A minibinder for Staphylococcus aureus lipoate–protein ligase 2

Our target was the catalytic domain of lipoate–protein ligase 2 from Staphylococcus aureus. The site centred on a strand near the domain's N-terminus, with neighbouring strands, loops and a helix around it. The structures and effects you will meet here all came from computer predictions, and none was checked in the laboratory.

The target sequence was: FLDEDILFPYYCDPKVEIGRFQNTAIEVNQDYIDKHSIQVVRRDTGGGAVYVDKGAVNMCCILEQDTSIYGDFQRFYQPAIKALHTLGATDVIQSGRNDLTLNGKKVSGAAMTLMNNRIYGGYSLLLDVNYEAMDKVLKPNRKKIASKGIKSVRARVGHLREALDEKYRDITIEEFKNLMVTQILGIDDIKE

The starting binder, 86 residues long, was: MDLEELEELYEEVRKIAKKMGIKYVNKSLVMALLAVLKDELGPDGSEFDEYIDQILDALAKIAPNHPRVISFEIMGIHFDVFFRKR

The binder paired its second strand with that target strand and laid its second helix alongside. Each step altered the best design so far, which we will call the template.

We began with phenylalanine in place of His66, a binder loop residue hydrogen-bonded to the target's Glu4. This was predicted to diminish binding. The new ring rested against target Leu2 and Glu4 but could not form the hydrogen bond, which may explain the cost.

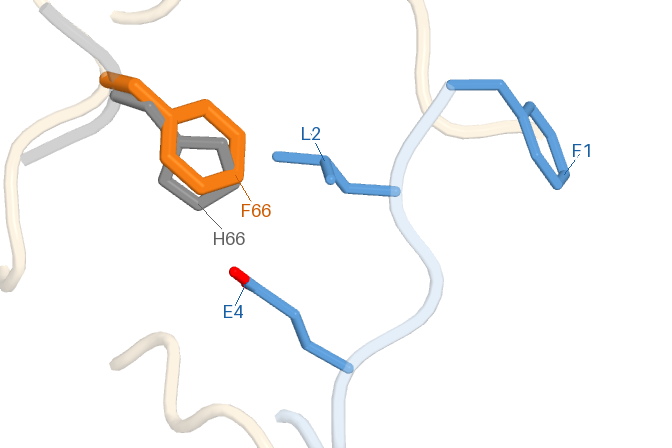
Phenylalanine (new, orange) in place of His66 (old, gray), with target Phe1, Leu2 and Glu4 in blue. Each close-up shows one of several predicted models, with close polar atoms joined by dashes; some don't hold up in repeat predictions, and the text doesn't count them.

Next came tyrosine in place of Asp39, which only grazed target Glu17 and Arg43 from the second helix. Predicted binding hardly moved, and the template stayed. Tyrosine found no lasting partner, suggesting that this position contributed little.

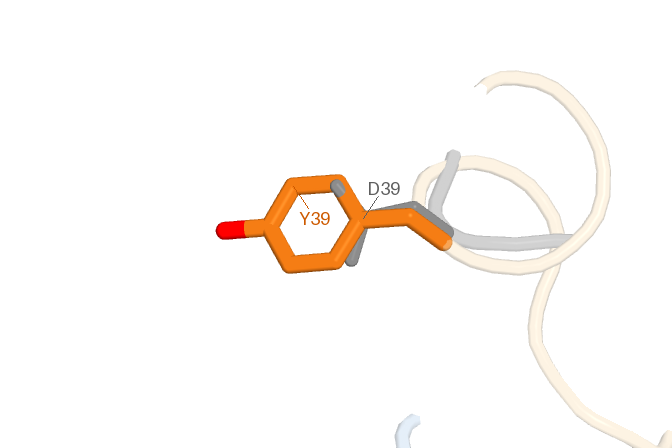
Tyrosine in place of Asp39, with no target residue near enough to draw.

The third step combined asparagine in place of Ser28, phenylalanine in place of His66, tyrosine in place of Phe82 and threonine in place of Phe83. Ser28, in the second helix, had touched target Ile62 and hydrogen-bonded to Asn116. On the second strand, Phe82 had nestled among target Leu7, Pro9, Val181, Leu185 and Ile190, while Phe83 met Glu4 and Ile6.

The set left predicted binding about level and was dropped. Tyr82 kept the same neighbours, Thr83 retained only target Ile6, and Phe66 had no steady contact. Asn28 hydrogen-bonded to target Tyr120 instead of Asn116. Gains and losses may have cancelled.

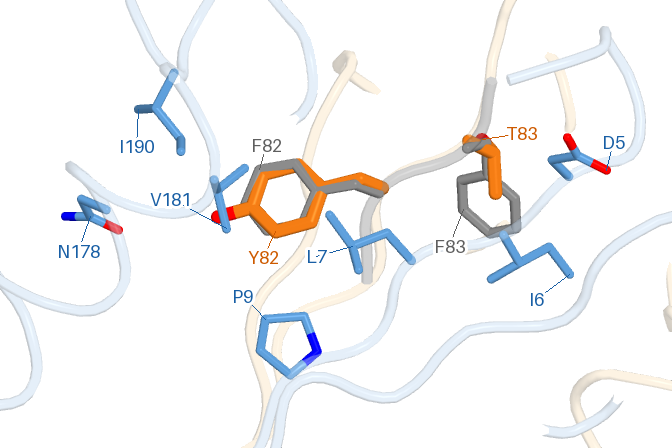
Tyrosine in place of Phe82 and threonine in place of Phe83, with target residues including Ile6, Leu7, Pro9 and Val181.

Another combination put aspartate in place of Ser28, glycine in place of Ala32, phenylalanine in place of His66 and arginine in place of Phe83. The newly varied residue, Ala32 in the second helix, had sat against target Phe8, Ile62 and Tyr120. Together these were predicted to diminish binding. Asp28 formed a salt bridge with target Arg118, but Gly32, Phe66 and Arg83 made little contact. Lost packing and glycine's tendency to loosen helices were plausible causes, though no single substitution could be blamed.

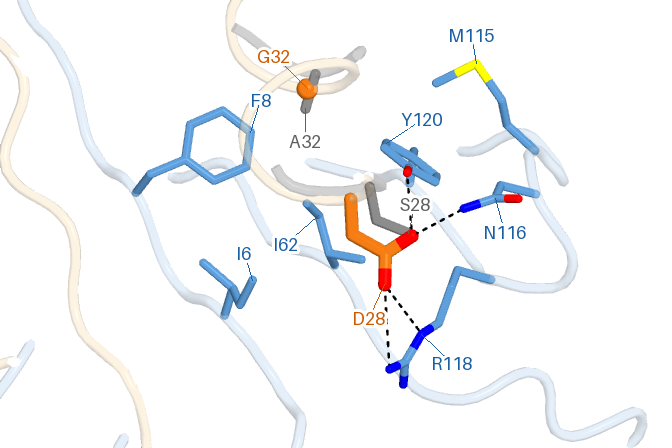
Aspartate in place of Ser28 and glycine in place of Ala32, with target residues including Phe8, Ile62, Arg118 and Tyr120.

Then came threonine in place of Lys27, a second-helix residue lying against target Asn116. The prediction was diminished binding. Thr27 touched target Phe1 instead, and the binder's Ser28, Leu29 and Met31 lost contacts as others appeared. Perhaps the short, branched side chain changed how the helix sat.

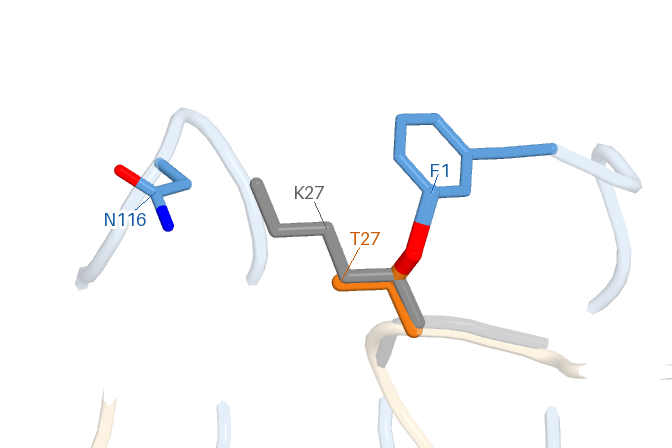
Threonine in place of Lys27, with target Phe1 and Asn116.

The sixth step put methionine in place of His78. This second-strand residue had shared backbone hydrogen bonding and packing with target Tyr11, and had hydrogen-bonded to Asp13. Binding was predicted to diminish sharply. The binder could no longer be placed reliably, so we can only suspect that a ring capable of hydrogen bonding mattered here.

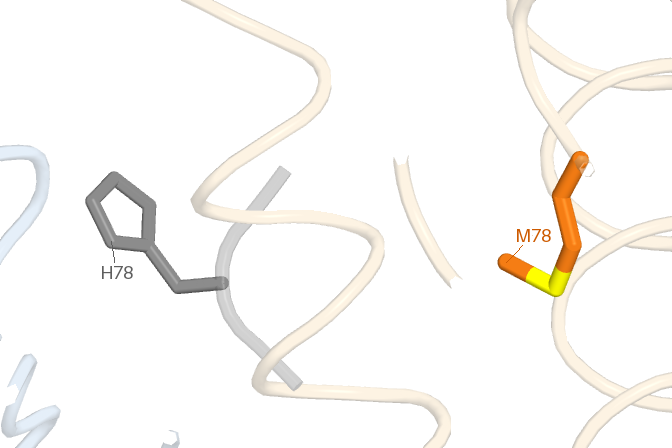
Methionine in place of His78, with the old binder overlaid on the new pose and no target residue within drawing range.

Leucine in place of Arg84 followed, just beyond the second strand. Arginine had paired backbones with target Asp5, leaned on Leu185 and hydrogen-bonded to that leucine's backbone. The substitution was predicted to boost binding slightly, and it entered the template. Leu84 preserved the pairing and lay against both target residues, so nonpolar contact apparently made up for the lost hydrogen bond.

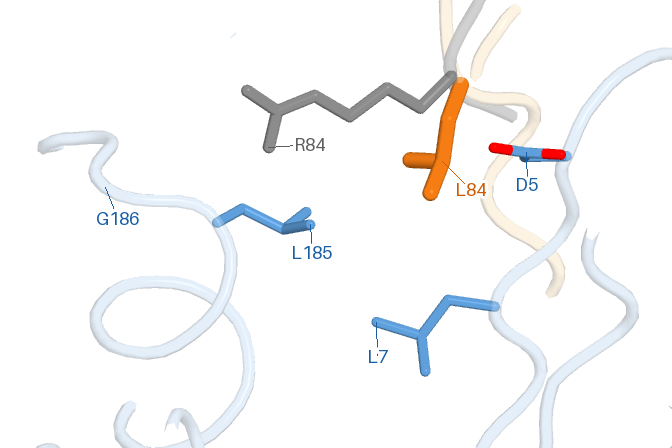
Leucine in place of Arg84, with target Asp5, Leu7, Leu185 and Gly186.

On that template came valine in place of Ile77, a second-strand residue touching target Tyr10 and Cys12. Modelled binding was essentially unchanged, so isoleucine remained. Valine reached the same partners, suggesting that the extra carbon was dispensable.

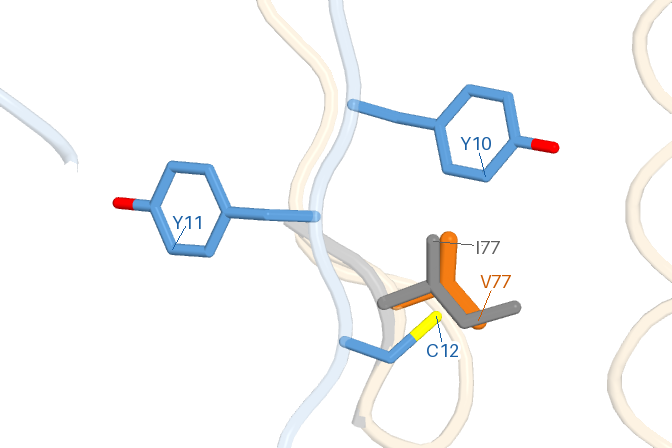
Valine in place of Ile77, with target Tyr10, Tyr11 and Cys12.

The ninth step brought isoleucine in place of Val13 in the first helix and, in loops, aspartate in place of Asn26, isoleucine in place of Pro67 and glycine in place of Met75. Asn26 had brushed target Glu4 and Ile6, Met75 had skimmed Gln39, and the others had no stable contact. The group was predicted neither to boost nor to diminish binding appreciably, and was set aside. Asp26 gained a salt bridge to target Arg118 while the rest stayed peripheral. Losses elsewhere may have offset that bridge.

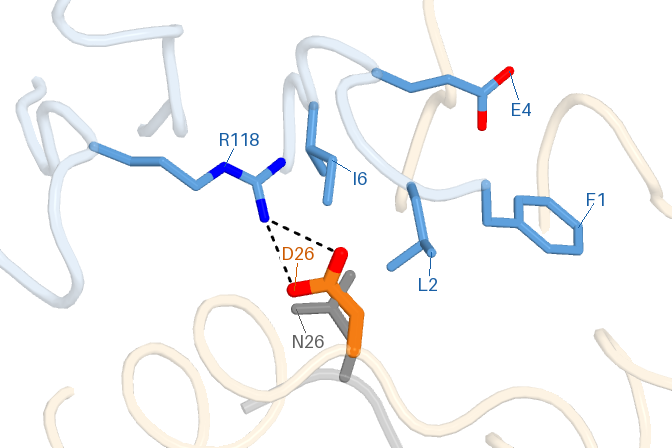
Aspartate in place of Asn26, with target Phe1, Leu2, Glu4, Ile6 and Arg118.

We then saw isoleucine in place of Phe83, whose ring had covered target Glu4 and Ile6. This swap was predicted to diminish binding. Ile83 met target Phe1 and Glu4 but missed Ile6. That contact may have mattered, since threonine kept it in the earlier neutral combination and arginine lost it in the unfavourable one.

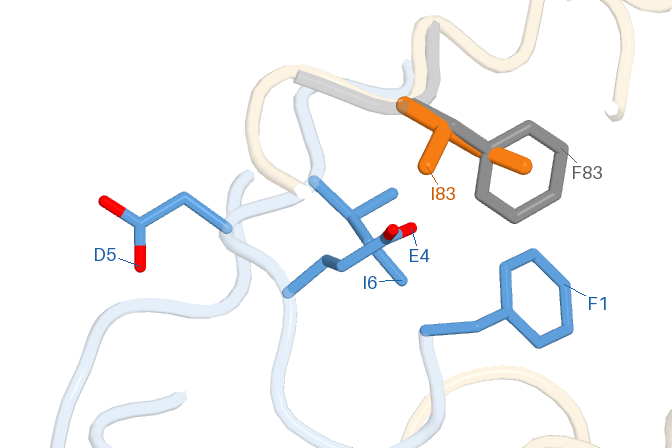
Isoleucine in place of Phe83, with target Phe1, Glu4, Asp5 and Ile6.

Next was threonine in place of Asp80, on the second strand. Aspartate had paired backbones with target Pro9 and formed a salt bridge with Lys177, while sitting near the negatively charged Glu174. A slight boost to binding was predicted, and threonine was carried forward. It kept the pairing and hydrogen-bonded to target Lys177, probably satisfying the lysine without repelling the glutamate.

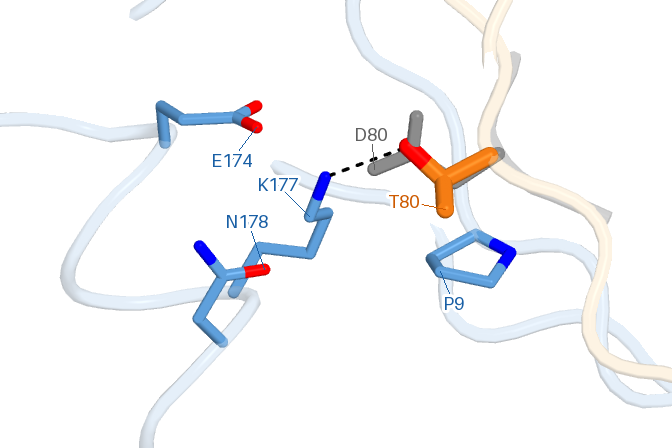
Threonine in place of Asp80, with target Pro9, Glu174, Lys177 and Asn178.

The twelfth step introduced glutamate in place of the binder's Asp44, tryptophan in place of Phe48, valine in place of Ile77 and tyrosine in place of His78. Asp44, in a loop, and Phe48, in the third helix, had lacked steady partners, whereas Ile77 and His78 had lined the target from Tyr10 to Asp13.

This combination was predicted to boost binding and became the template. Tyr78 kept histidine's contacts and also reached target Lys54. Glu44 formed a salt bridge with target Arg20, though it lay near the target's own Asp44, which now paired with binder Lys38. Val77 packed as before, and Trp48 stayed off the interface. Tyr78 and Glu44 seemed the likeliest contributors, but neither was tested alone.

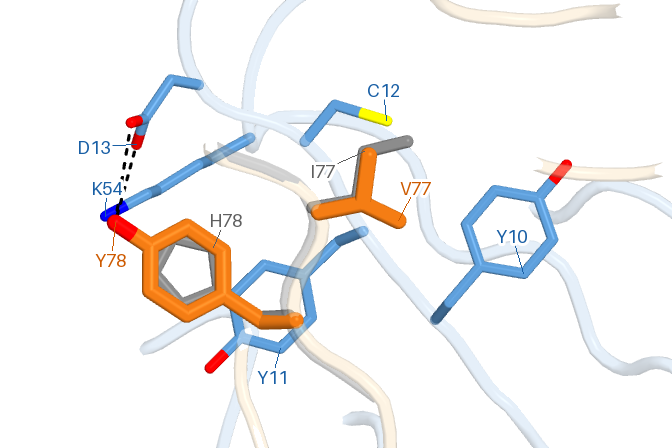
Tyrosine in place of His78 and valine in place of Ile77, with target Tyr10, Tyr11, Cys12, Asp13 and Lys54.

Asparagine in place of Ser28 then returned by itself, where serine had contacted target Ile62 and Asn116. Expected binding held about steady, and serine stayed. Asn28 added packing and hydrogen bonding with target Tyr120, but binder Lys27, Ala32 and Glu40 lost some packing, possibly an even trade.

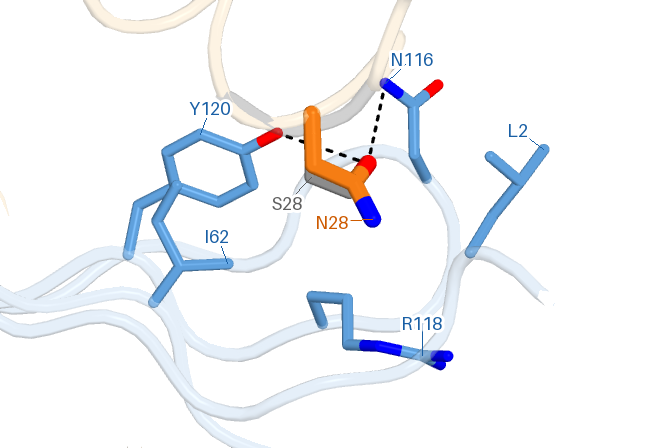
Asparagine in place of Ser28, with target Leu2, Ile62, Asn116, Arg118 and Tyr120.

The fourteenth step put asparagine in place of Tyr24, isoleucine in place of Val25, aspartate in place of Ser28 and phenylalanine in place of His66. The loop residues Tyr24 and His66 had each touched target Leu2 and hydrogen-bonded to Glu4. Val25 had scarcely reached target Phe1, and Ser28 had met Ile62 and Asn116. Binding was predicted to diminish slightly. Asp28 again bridged to target Arg118 and Ile25 remained marginal, but Asn24 and Phe66 let go of target Leu2 and Glu4, which may have outweighed the gain.

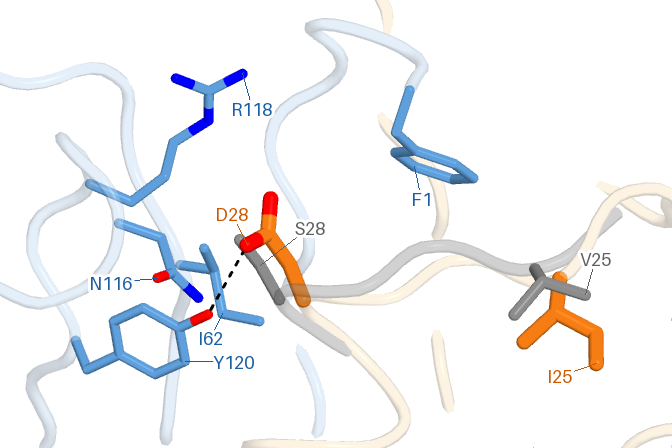
Aspartate in place of Ser28 and isoleucine in place of Val25, with target Phe1, Ile62, Asn116, Arg118 and Tyr120.

The best design was therefore the template from the twelfth step, carrying Glu44, Trp48, Val77, Tyr78, Thr80 and Leu84. Together these were predicted to boost binding greatly over the start, with a confidently modelled interface.

Its sequence was: MDLEELEELYEEVRKIAKKMGIKYVNKSLVMALLAVLKDELGPEGSEWDEYIDQILDALAKIAPNHPRVISFEIMGVYFTVFFLKR

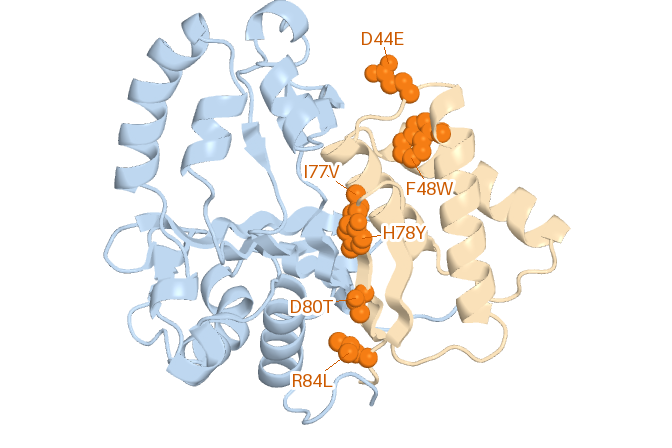
The whole final complex, with the target pale blue, the binder pale orange and side chains differing from the start as orange spheres.

So what did this target want? The predictions favoured a binder strand paired along the target from Asp5 to Asp13. On the binder, that meant valine or isoleucine at 77, a hydrogen-bonding ring at 78, a small neutral polar residue at 80, an aromatic at 82, phenylalanine at 83 and leucine at 84. Phe79 and Val81 added packing but were never varied. Alongside, the favoured helix kept Lys27, serine or asparagine at 28, and Ala32, with the unvaried Glu40 meeting target Tyr10 and Lys15. Binder Tyr24 and His66 supplied polar rings for target Glu4, and Glu44 offered a charge to target Arg20.

The predictions argued against methionine at 78, threonine at 27, phenylalanine at 66 and isoleucine at 83, and less directly against glycine at 32 and arginine at 83. They also gave no reward to designs that gained a salt bridge to target Arg118 while giving up existing contacts.